Engineer: The target is a metallophosphoesterase from Methylobacterium.

Target sequence: MTTFFTADTHFFHAGVLRMSDRPFVDIAEHNELLVQSWNAVVGPRDEVWHLGDFGMGGTPEQYAALFKRLRGRKYLVRGNHDRTKTTSLGWHEQHELVSRRIEGQRVILCHYPMRAWVGAWRGSIQLFGHTHGLLPDTSQSCDVGVDRWSYRPVTLGEIRERLAATTDQPEEKVRGAALEAEDDGEG

Starting minibinder sequence: NEDEEYYKKMKKVFKKLAKQIKDKKLKKLAKKLAKMSPEELDEFFKKYKHDPKFRELMEEAYDRYDF

Folding the sequences together gives this model.
């Protein structure tokens, strides 16, 4: 059993193809390839945290049929566009903001990138979506949206590798380091 | 095709927004987009996807309509 993270799939949302430069010929191809990419990595006994903006447009019947094809036990962290068609699906849990220890890692899950979060000084990481890659990752915060991850869900191991290669620290820690440098200047 | 139906729906949304929005600049933009062909809309999206006023209009649109 492995836990995966994803966000901003925007199923049925033709506008996202233009807004986010997604390389698909139409929304039908987009939806199908995202389902295939999800199922290529997620097994039937795995878990997936979807950090919001599951879909937009489409009909309730289309949502139900597509959701049933997605493997794994699915958890939702709601974005502001996750309406009844999304929230009425068979999610195991639903949240707006949640802290969890997953595979030994404290993660703070929210659709939005946060400036500060619980346990940042103790190694917790913040996972988010929303900006479709516009906001950069830090050494402790990561956009898990499909636009950043070849349109598939990702593991904590993959996230940790990307974070380890990222030198920009969270704003809270940068400010703390600056204050320490000022104090060290006194005799 | 699905893209063509999307643009038809989007134009209807912009027509409705033009009647609802009080901000003159946003209203004017909504009216402009409501008159564009699908090809013009596609080019507008590609060119202005990060433009602050266009982003503001699209947030209004998605808050009110599911398309």
């Amino acid at each position: 059993m492995t836990t995966f993270f994803t966000a901003d799939t925007h199923f049925f949302h033709a506008g996202v193809l233009r807004m986010s430069d997604r390389p698909f010929v139409d929304i039908a191809e987009h939806n199908e390839l995202l389902v295939q990419s999800w199922n290529a990595v997620v097994g039937p006994r795995d878990e997936v945290w979807h950090l919001g903006d599951f879909g937009m447009g489409g009909t309730p019947e289309q949502y139900a049929a597509l959701f049933k094809r997605l493997r794994g036990r699915k958890y939702l962290v709601r974005g502001n566009h996750d309406r009844t068609k999304t929230t009425s699906l068979g999610w195991h849990e639903q949240h707006e903001l949640v802290s969890r220890r997953i595979e030994g890692q404290r993660v703070i899950l929210c659709h939005y990138p946060m400036r500060a979060w619980v346990g940042a000084w103790r190694g917790s990481i913040q996972l988010f979506g929303h900006t479709h890659g516009l906001l950069p990752d830090t050494s402790q915060s990561c956009d898990v949206g499909v636009d950043r991850w070849s349109y598939r869900p990702v593991t904590l191991g993959e996230i940790r590798e990307r974070l380890a290669a990222t030198t920009d620290q969270p704003e809270e820690k940068v400010r703390g380091a600056a204050l320490e440098a000022e104090d060290d200047g006194e005799g | 095709n699905e893209d063509e139906e999307y643009y038809k729906k989007m134009k209807k949304v912009f027509k409705k927004l033009a009647k609802q929005i009080k901000d003159k600049k946003l209203k004017k933009l909504a009216k402009k987009l409501a008159k564009m062909s699908p090809e013009e809309l596609d080019e507008f999206f590609k060119k202005y996807k990060h433009d602050p006023k266009f982003r503001e209009l699209m947030e209004e649109a998605y808050d009110r309509y599911d398309f």

Analyst: All structures and binding effects here are computed, not measured.

Engineer: How would you categorise Y62I with D66L?

Analyst: Strongly affinity-reducing, by prediction. Binder Y62, in helix 4, hydrogen-bonds to target H13 and lies against H13 and M56. Binder D66, in the tail, forms a salt bridge with target K85 and hydrogen-bonds to the G57 backbone. Aliphatic side chains can make none of these bonds, and the mutant has no reliable pose. Either replacement could be responsible.

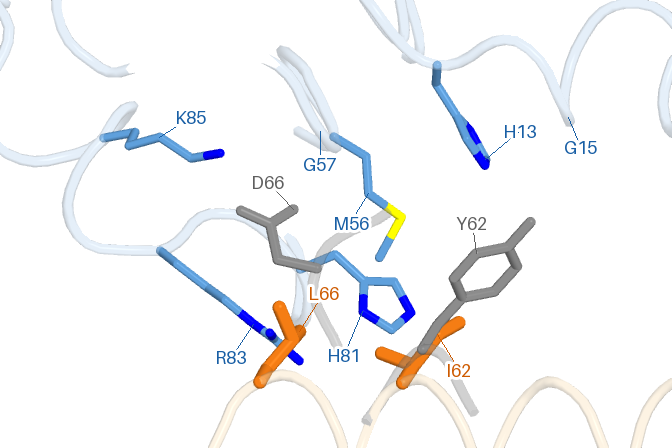
Y62I and D66L overlaid on the parent's pose near target H13, M56, G57 and K85, with old side chains gray, new ones orange and target residues blue. Only one of the repeated predictions is pictured each time, with dashes for its possible hydrogen bonds; the text counts only contacts that most of the models share.

Engineer: Is the binder improved by D42S?

Analyst: It appears not; predicted binding hardly changes. In helix 3, binder position 42 trades its salt bridge with target R18 for hydrogen bonds to the same residue, while binder D3 gains contacts with target A14, D26 and I27. These may compensate for the lost charge. The starting design remains the parent.

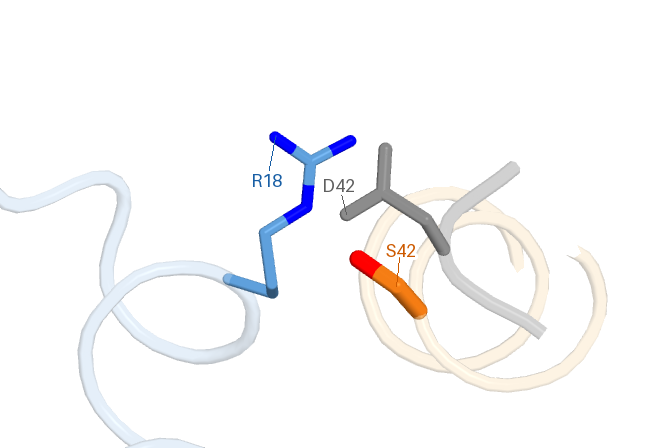
D42S beside target R18.

Engineer: Could E2S with D3L boost binding?

Analyst: Yes, binding is predicted to rise, and this mutant becomes the parent. In helix 1, binder E2 touches target I27 and A28 but puts a negative charge near D26; serine makes no steady contact. Binder position 3 exchanges a salt bridge with target R18 for leucine packing against A14 and R18. Less repulsion and more nonpolar contact could both help.

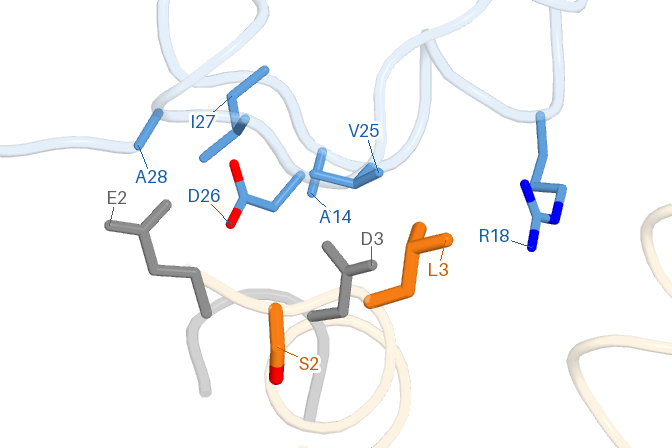
E2S and D3L near target A14, R18, D26 and I27.

Engineer: Do K49Y and Y62F make a better or a worse binder?

Analyst: A much worse one, as modelled. In the loop after helix 3, binder Y49 still touches target M19 but loses lysine's salt bridge with D21. Binder F62 keeps its packing against target H13, M56 and H81 and adds M19, but lacks the hydroxyl that bonds to H13. The added packing seemingly cannot offset the polar losses.

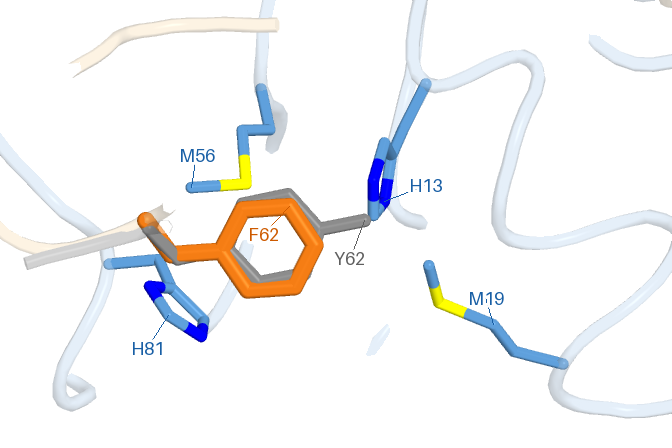
Y62F among target H13, M19, M56 and H81.

Engineer: Relative to the parent, would Y7W with Y65L raise or lower binding?

Analyst: Lower it sharply, the prediction says. In helix 1, binder W7 rests against target R18, which tyrosine only grazes, while binder F45 loses its contact with R18. In helix 4, binder position 65 merely brushes target R83 either way. These modest shifts do not explain so large a drop.

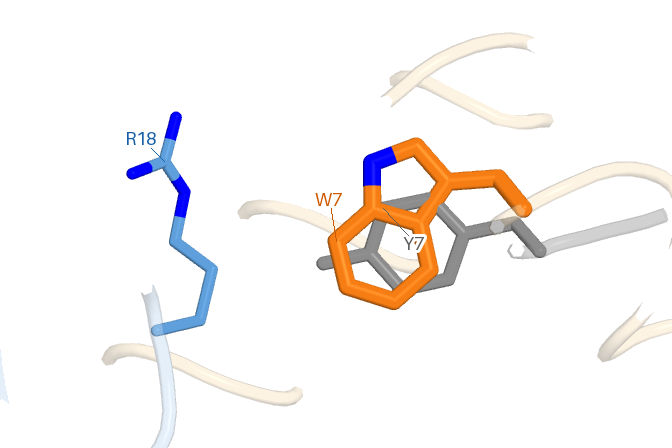
Y7W beside target R18.

Engineer: Where does the mutant with N1S and K46I stand?

Analyst: Ahead of the parent in predicted binding, so both replacements carry forward. Binder K46, in helix 3, holds a positive charge close to target R18. Isoleucine keeps the packing without that charge, plausibly relieving repulsion. At the N-terminus, binder S1 makes no steady contact, but S2 now packs against target I27 and bonds to its backbone, so either end may contribute.

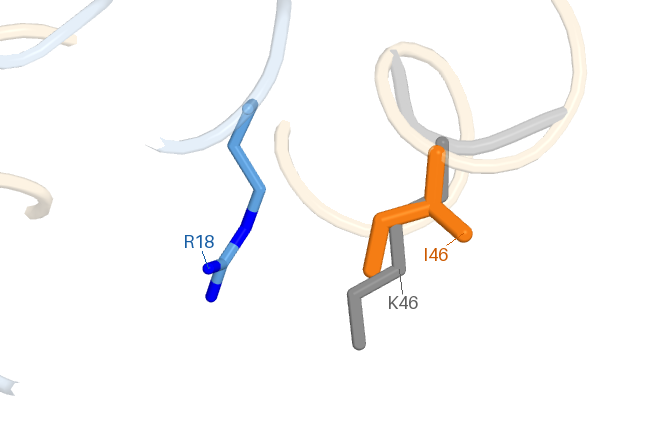
K46I beside target R18.

Engineer: Which category does F67V fall into?

Analyst: Affinity-enhancing, as computed, making it the parent. The binder's C-terminal phenylalanine only skims target H13, M56 and G57, whereas V67 bonds to H13 through its backbone. The smaller side chain may let the tail settle. Binder L3 also reaches target L17, and binder H50 reaches L134, although binder Y62 loses its hydrogen bond to H13 and K49 its bond to the R18 backbone.

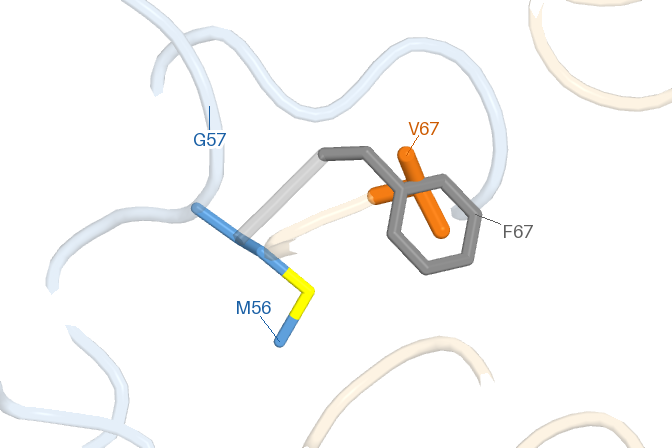
F67V near target M56 and G57.

Engineer: Does V67T improve the binder?

Analyst: It appears not; modelled binding worsens. Threonine is about valine's size but swaps a methyl for a hydroxyl. Binder position 67 loses its bond to target H13, and neighbouring D66 loses its backbone-to-backbone bond with target G57. Polarity here seems to disturb how the tail sits.

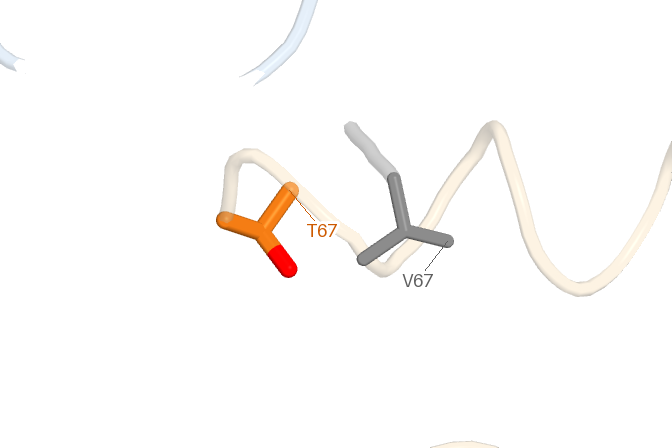
V67T with the parent overlaid on the mutant's pose, and no target residue near enough to draw.

Engineer: Could H50V with V67M strengthen binding?

Analyst: No, the prediction is weaker binding. Binder M67 preserves the backbone bond to target H13, but V50, in the loop before helix 4, lacks histidine's contact with target L134. Binder R55 also leaves target M19. Valine may be too short at position 50, though methionine could share the blame.

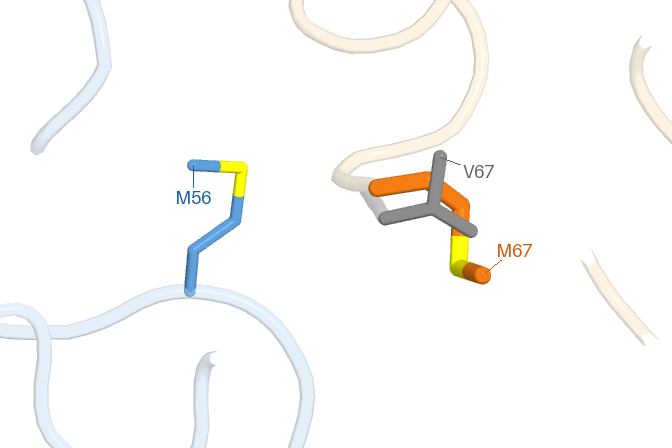
V67M near target M56.

Engineer: Is the binder better or worse with K49D and Y62N?

Analyst: Far worse, by prediction. Binder D49 loses the salt bridge and now carries the same charge as target D21. Binder N62 hydrogen-bonds to target H81 and R83 but no longer covers H13. New polar bonds apparently cannot make up for losing the charge pair and the ring together.

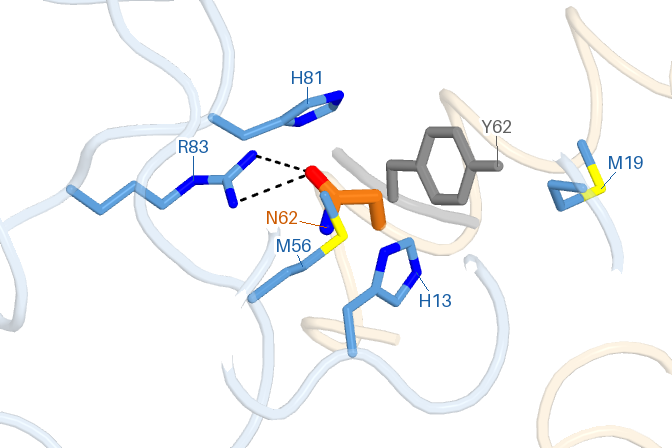
Y62N among target H13, M56, H81 and R83.

Engineer: Would Y6Q with V67T raise or lower binding?

Analyst: Lower it greatly, in the model, with no dependable pose. The parent's Y6, in helix 1, lies over target A14 and G15, small residues that leave room for a flat ring. V67T alone costs less, so replacing that ring with flexible, polar glutamine probably adds to the damage.

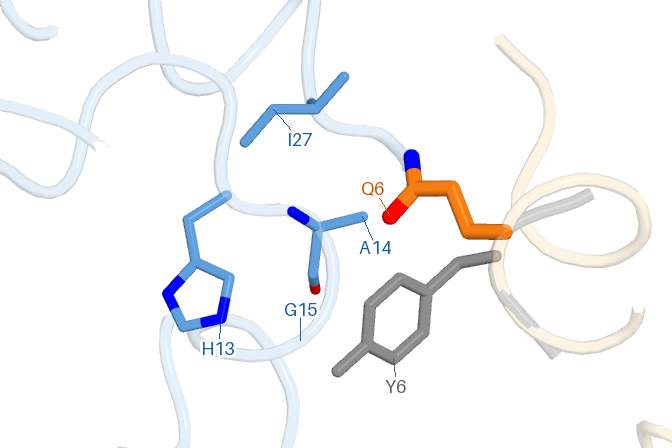
Y6Q overlaid on the parent's pose near target H13, A14, G15 and I27.

Engineer: Where do S2L and F54W leave the binder?

Analyst: Well behind the parent in computed binding. Binder L2 abandons serine's hydrogen bond and packing with target I27 and sits against charged D26. In helix 4, binder W54 loses phenylalanine's contact with target M19. Binder L3 and F45 also slip off target R18, suggesting that extra bulk at either site shifts the fit.

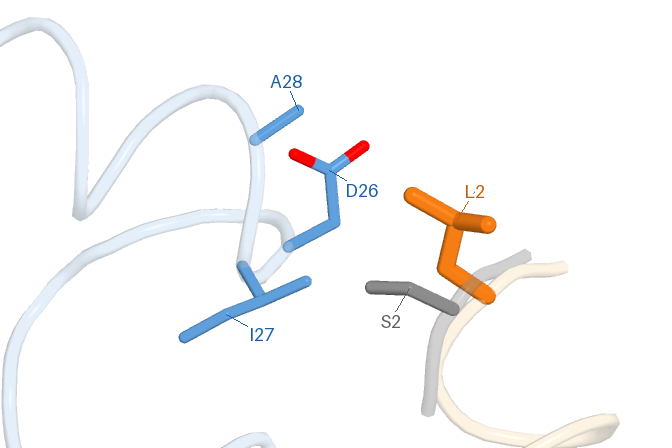
S2L near target D26, I27 and A28.

Engineer: How would you classify K49F?

Analyst: Predicted to be strongly affinity-reducing. Binder F49 still packs against target M19 and D21 but cannot form the salt bridge, and binder L3 loses contact with target R18. This single replacement suggests that lysine's charge matters, consistent with the mutants carrying K49Y and K49D.

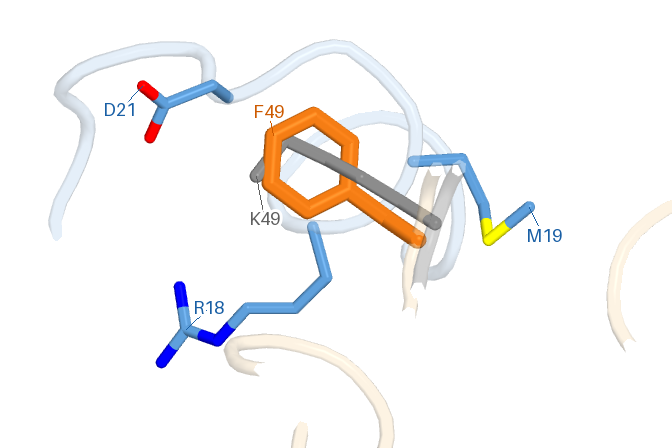
K49F beside target R18, M19 and D21.

Engineer: Is the parent improved by K49F together with D66E?

Analyst: It appears not; predicted binding falls steeply, and no convincing pose emerges. K49F already costs heavily alone. Binder E66 keeps the negative charge, but its extra length may spoil aspartate's fit with target G57 and K85.

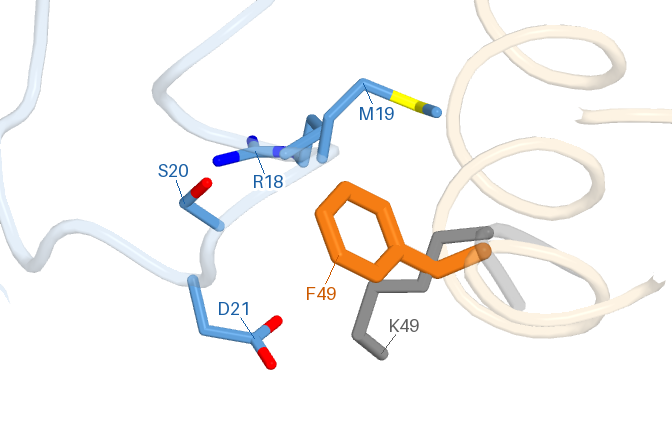
K49F overlaid on the parent's pose near target R18, M19 and D21.

Engineer: Could Y6N with D66E boost binding?

Analyst: No, it is expected to reduce binding severely, again without a trustworthy pose. Asparagine removes the binder's ring from target A14 and G15, and glutamate lengthens the side chain facing target G57 and K85. Neither replacement appears alone, so their shares are unknown.

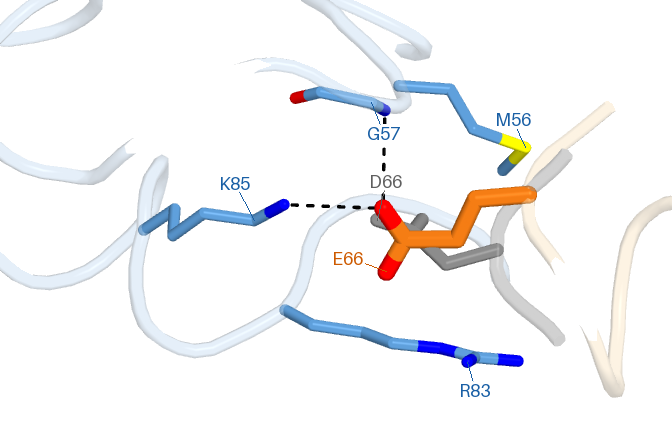
D66E near target M56, G57, R83 and K85.

Engineer: Do Y7F and V67R give a better or a worse binder?

Analyst: A worse one, as predicted. Binder position 7 only grazes target R18 with either ring. Binder R67 loses the bond to target H13, while the backbones of binder D63 and D66 lose bonds to target R83 and G57, respectively. A long, charged terminal residue may unsettle the tail, though Y7F could contribute.

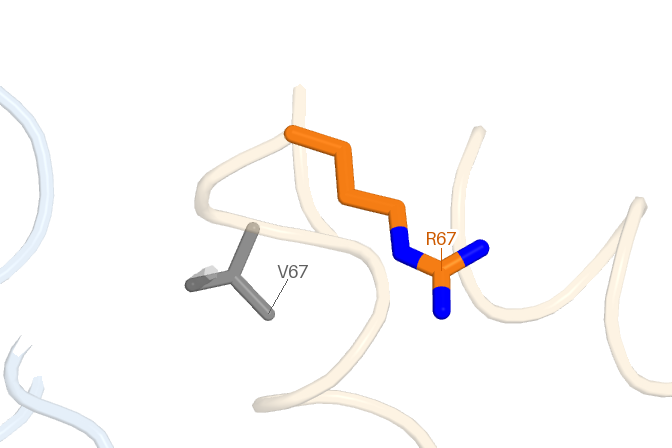
V67R with the parent overlaid on the mutant's pose, and no target residue near enough to draw.

Engineer: Would D63I with D66P raise or lower binding?

Analyst: Lower it substantially, by computation. In helix 4, binder I63 retains the backbone bond to target R83. Binder P66 touches target M56 but loses the G57 bonds and the K85 salt bridge, and binder V67 releases target H13. Proline has neither a carboxylate nor a backbone NH, making it the likelier cause.

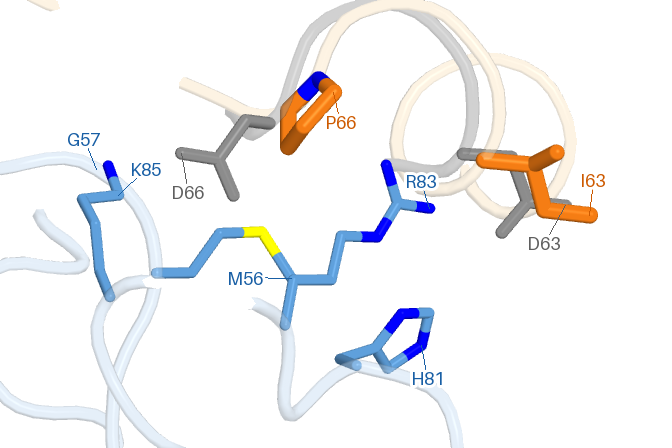
D63I and D66P near target M56, G57, R83 and K85.

Engineer: Which design is best overall?

Analyst: The one carrying N1S, E2S, D3L, K46I and F67V. It has a confidently modelled interface and far better predicted binding than the start.

Final sequence: SSLEEYYKKMKKVFKKLAKQIKDKKLKKLAKKLAKMSPEELDEFFIKYKHDPKFRELMEEAYDRYDV

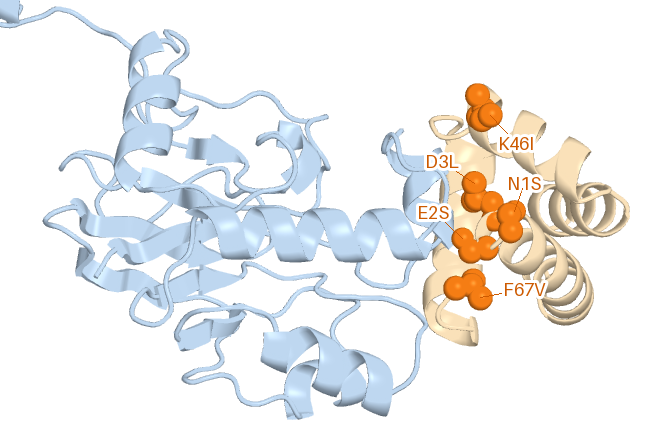
The final complex, with the target pale blue, the binder pale orange and the changed side chains as orange spheres.

Engineer: What does this target want from a binder?

Analyst: The predictions favor nonpolar packing around target L17, R18 and M19, supplied by binder L3, F45, I46 and F54. They also favor opposite charges at particular sites: binder K49 against target D21, and binder D66 against K85, with bonds to G57. Binder position 42, facing R18, accepts aspartate or serine.

Tyrosine appears to suit binder position 6, over target A14 and G15, and position 62, against H13, M56 and H81, though both are only ever replaced alongside another residue. Serine at binder position 2 fits beside target I27, and small, nonpolar valine at 67 seems to help the tail reach target H13.

The predictions argue against like charges near target R18, D21 and D26, losing lysine at binder position 49, and polar or bulky residues at 67. More tentatively, they discourage replacing binder D66 or adding bulk at positions 2 and 54.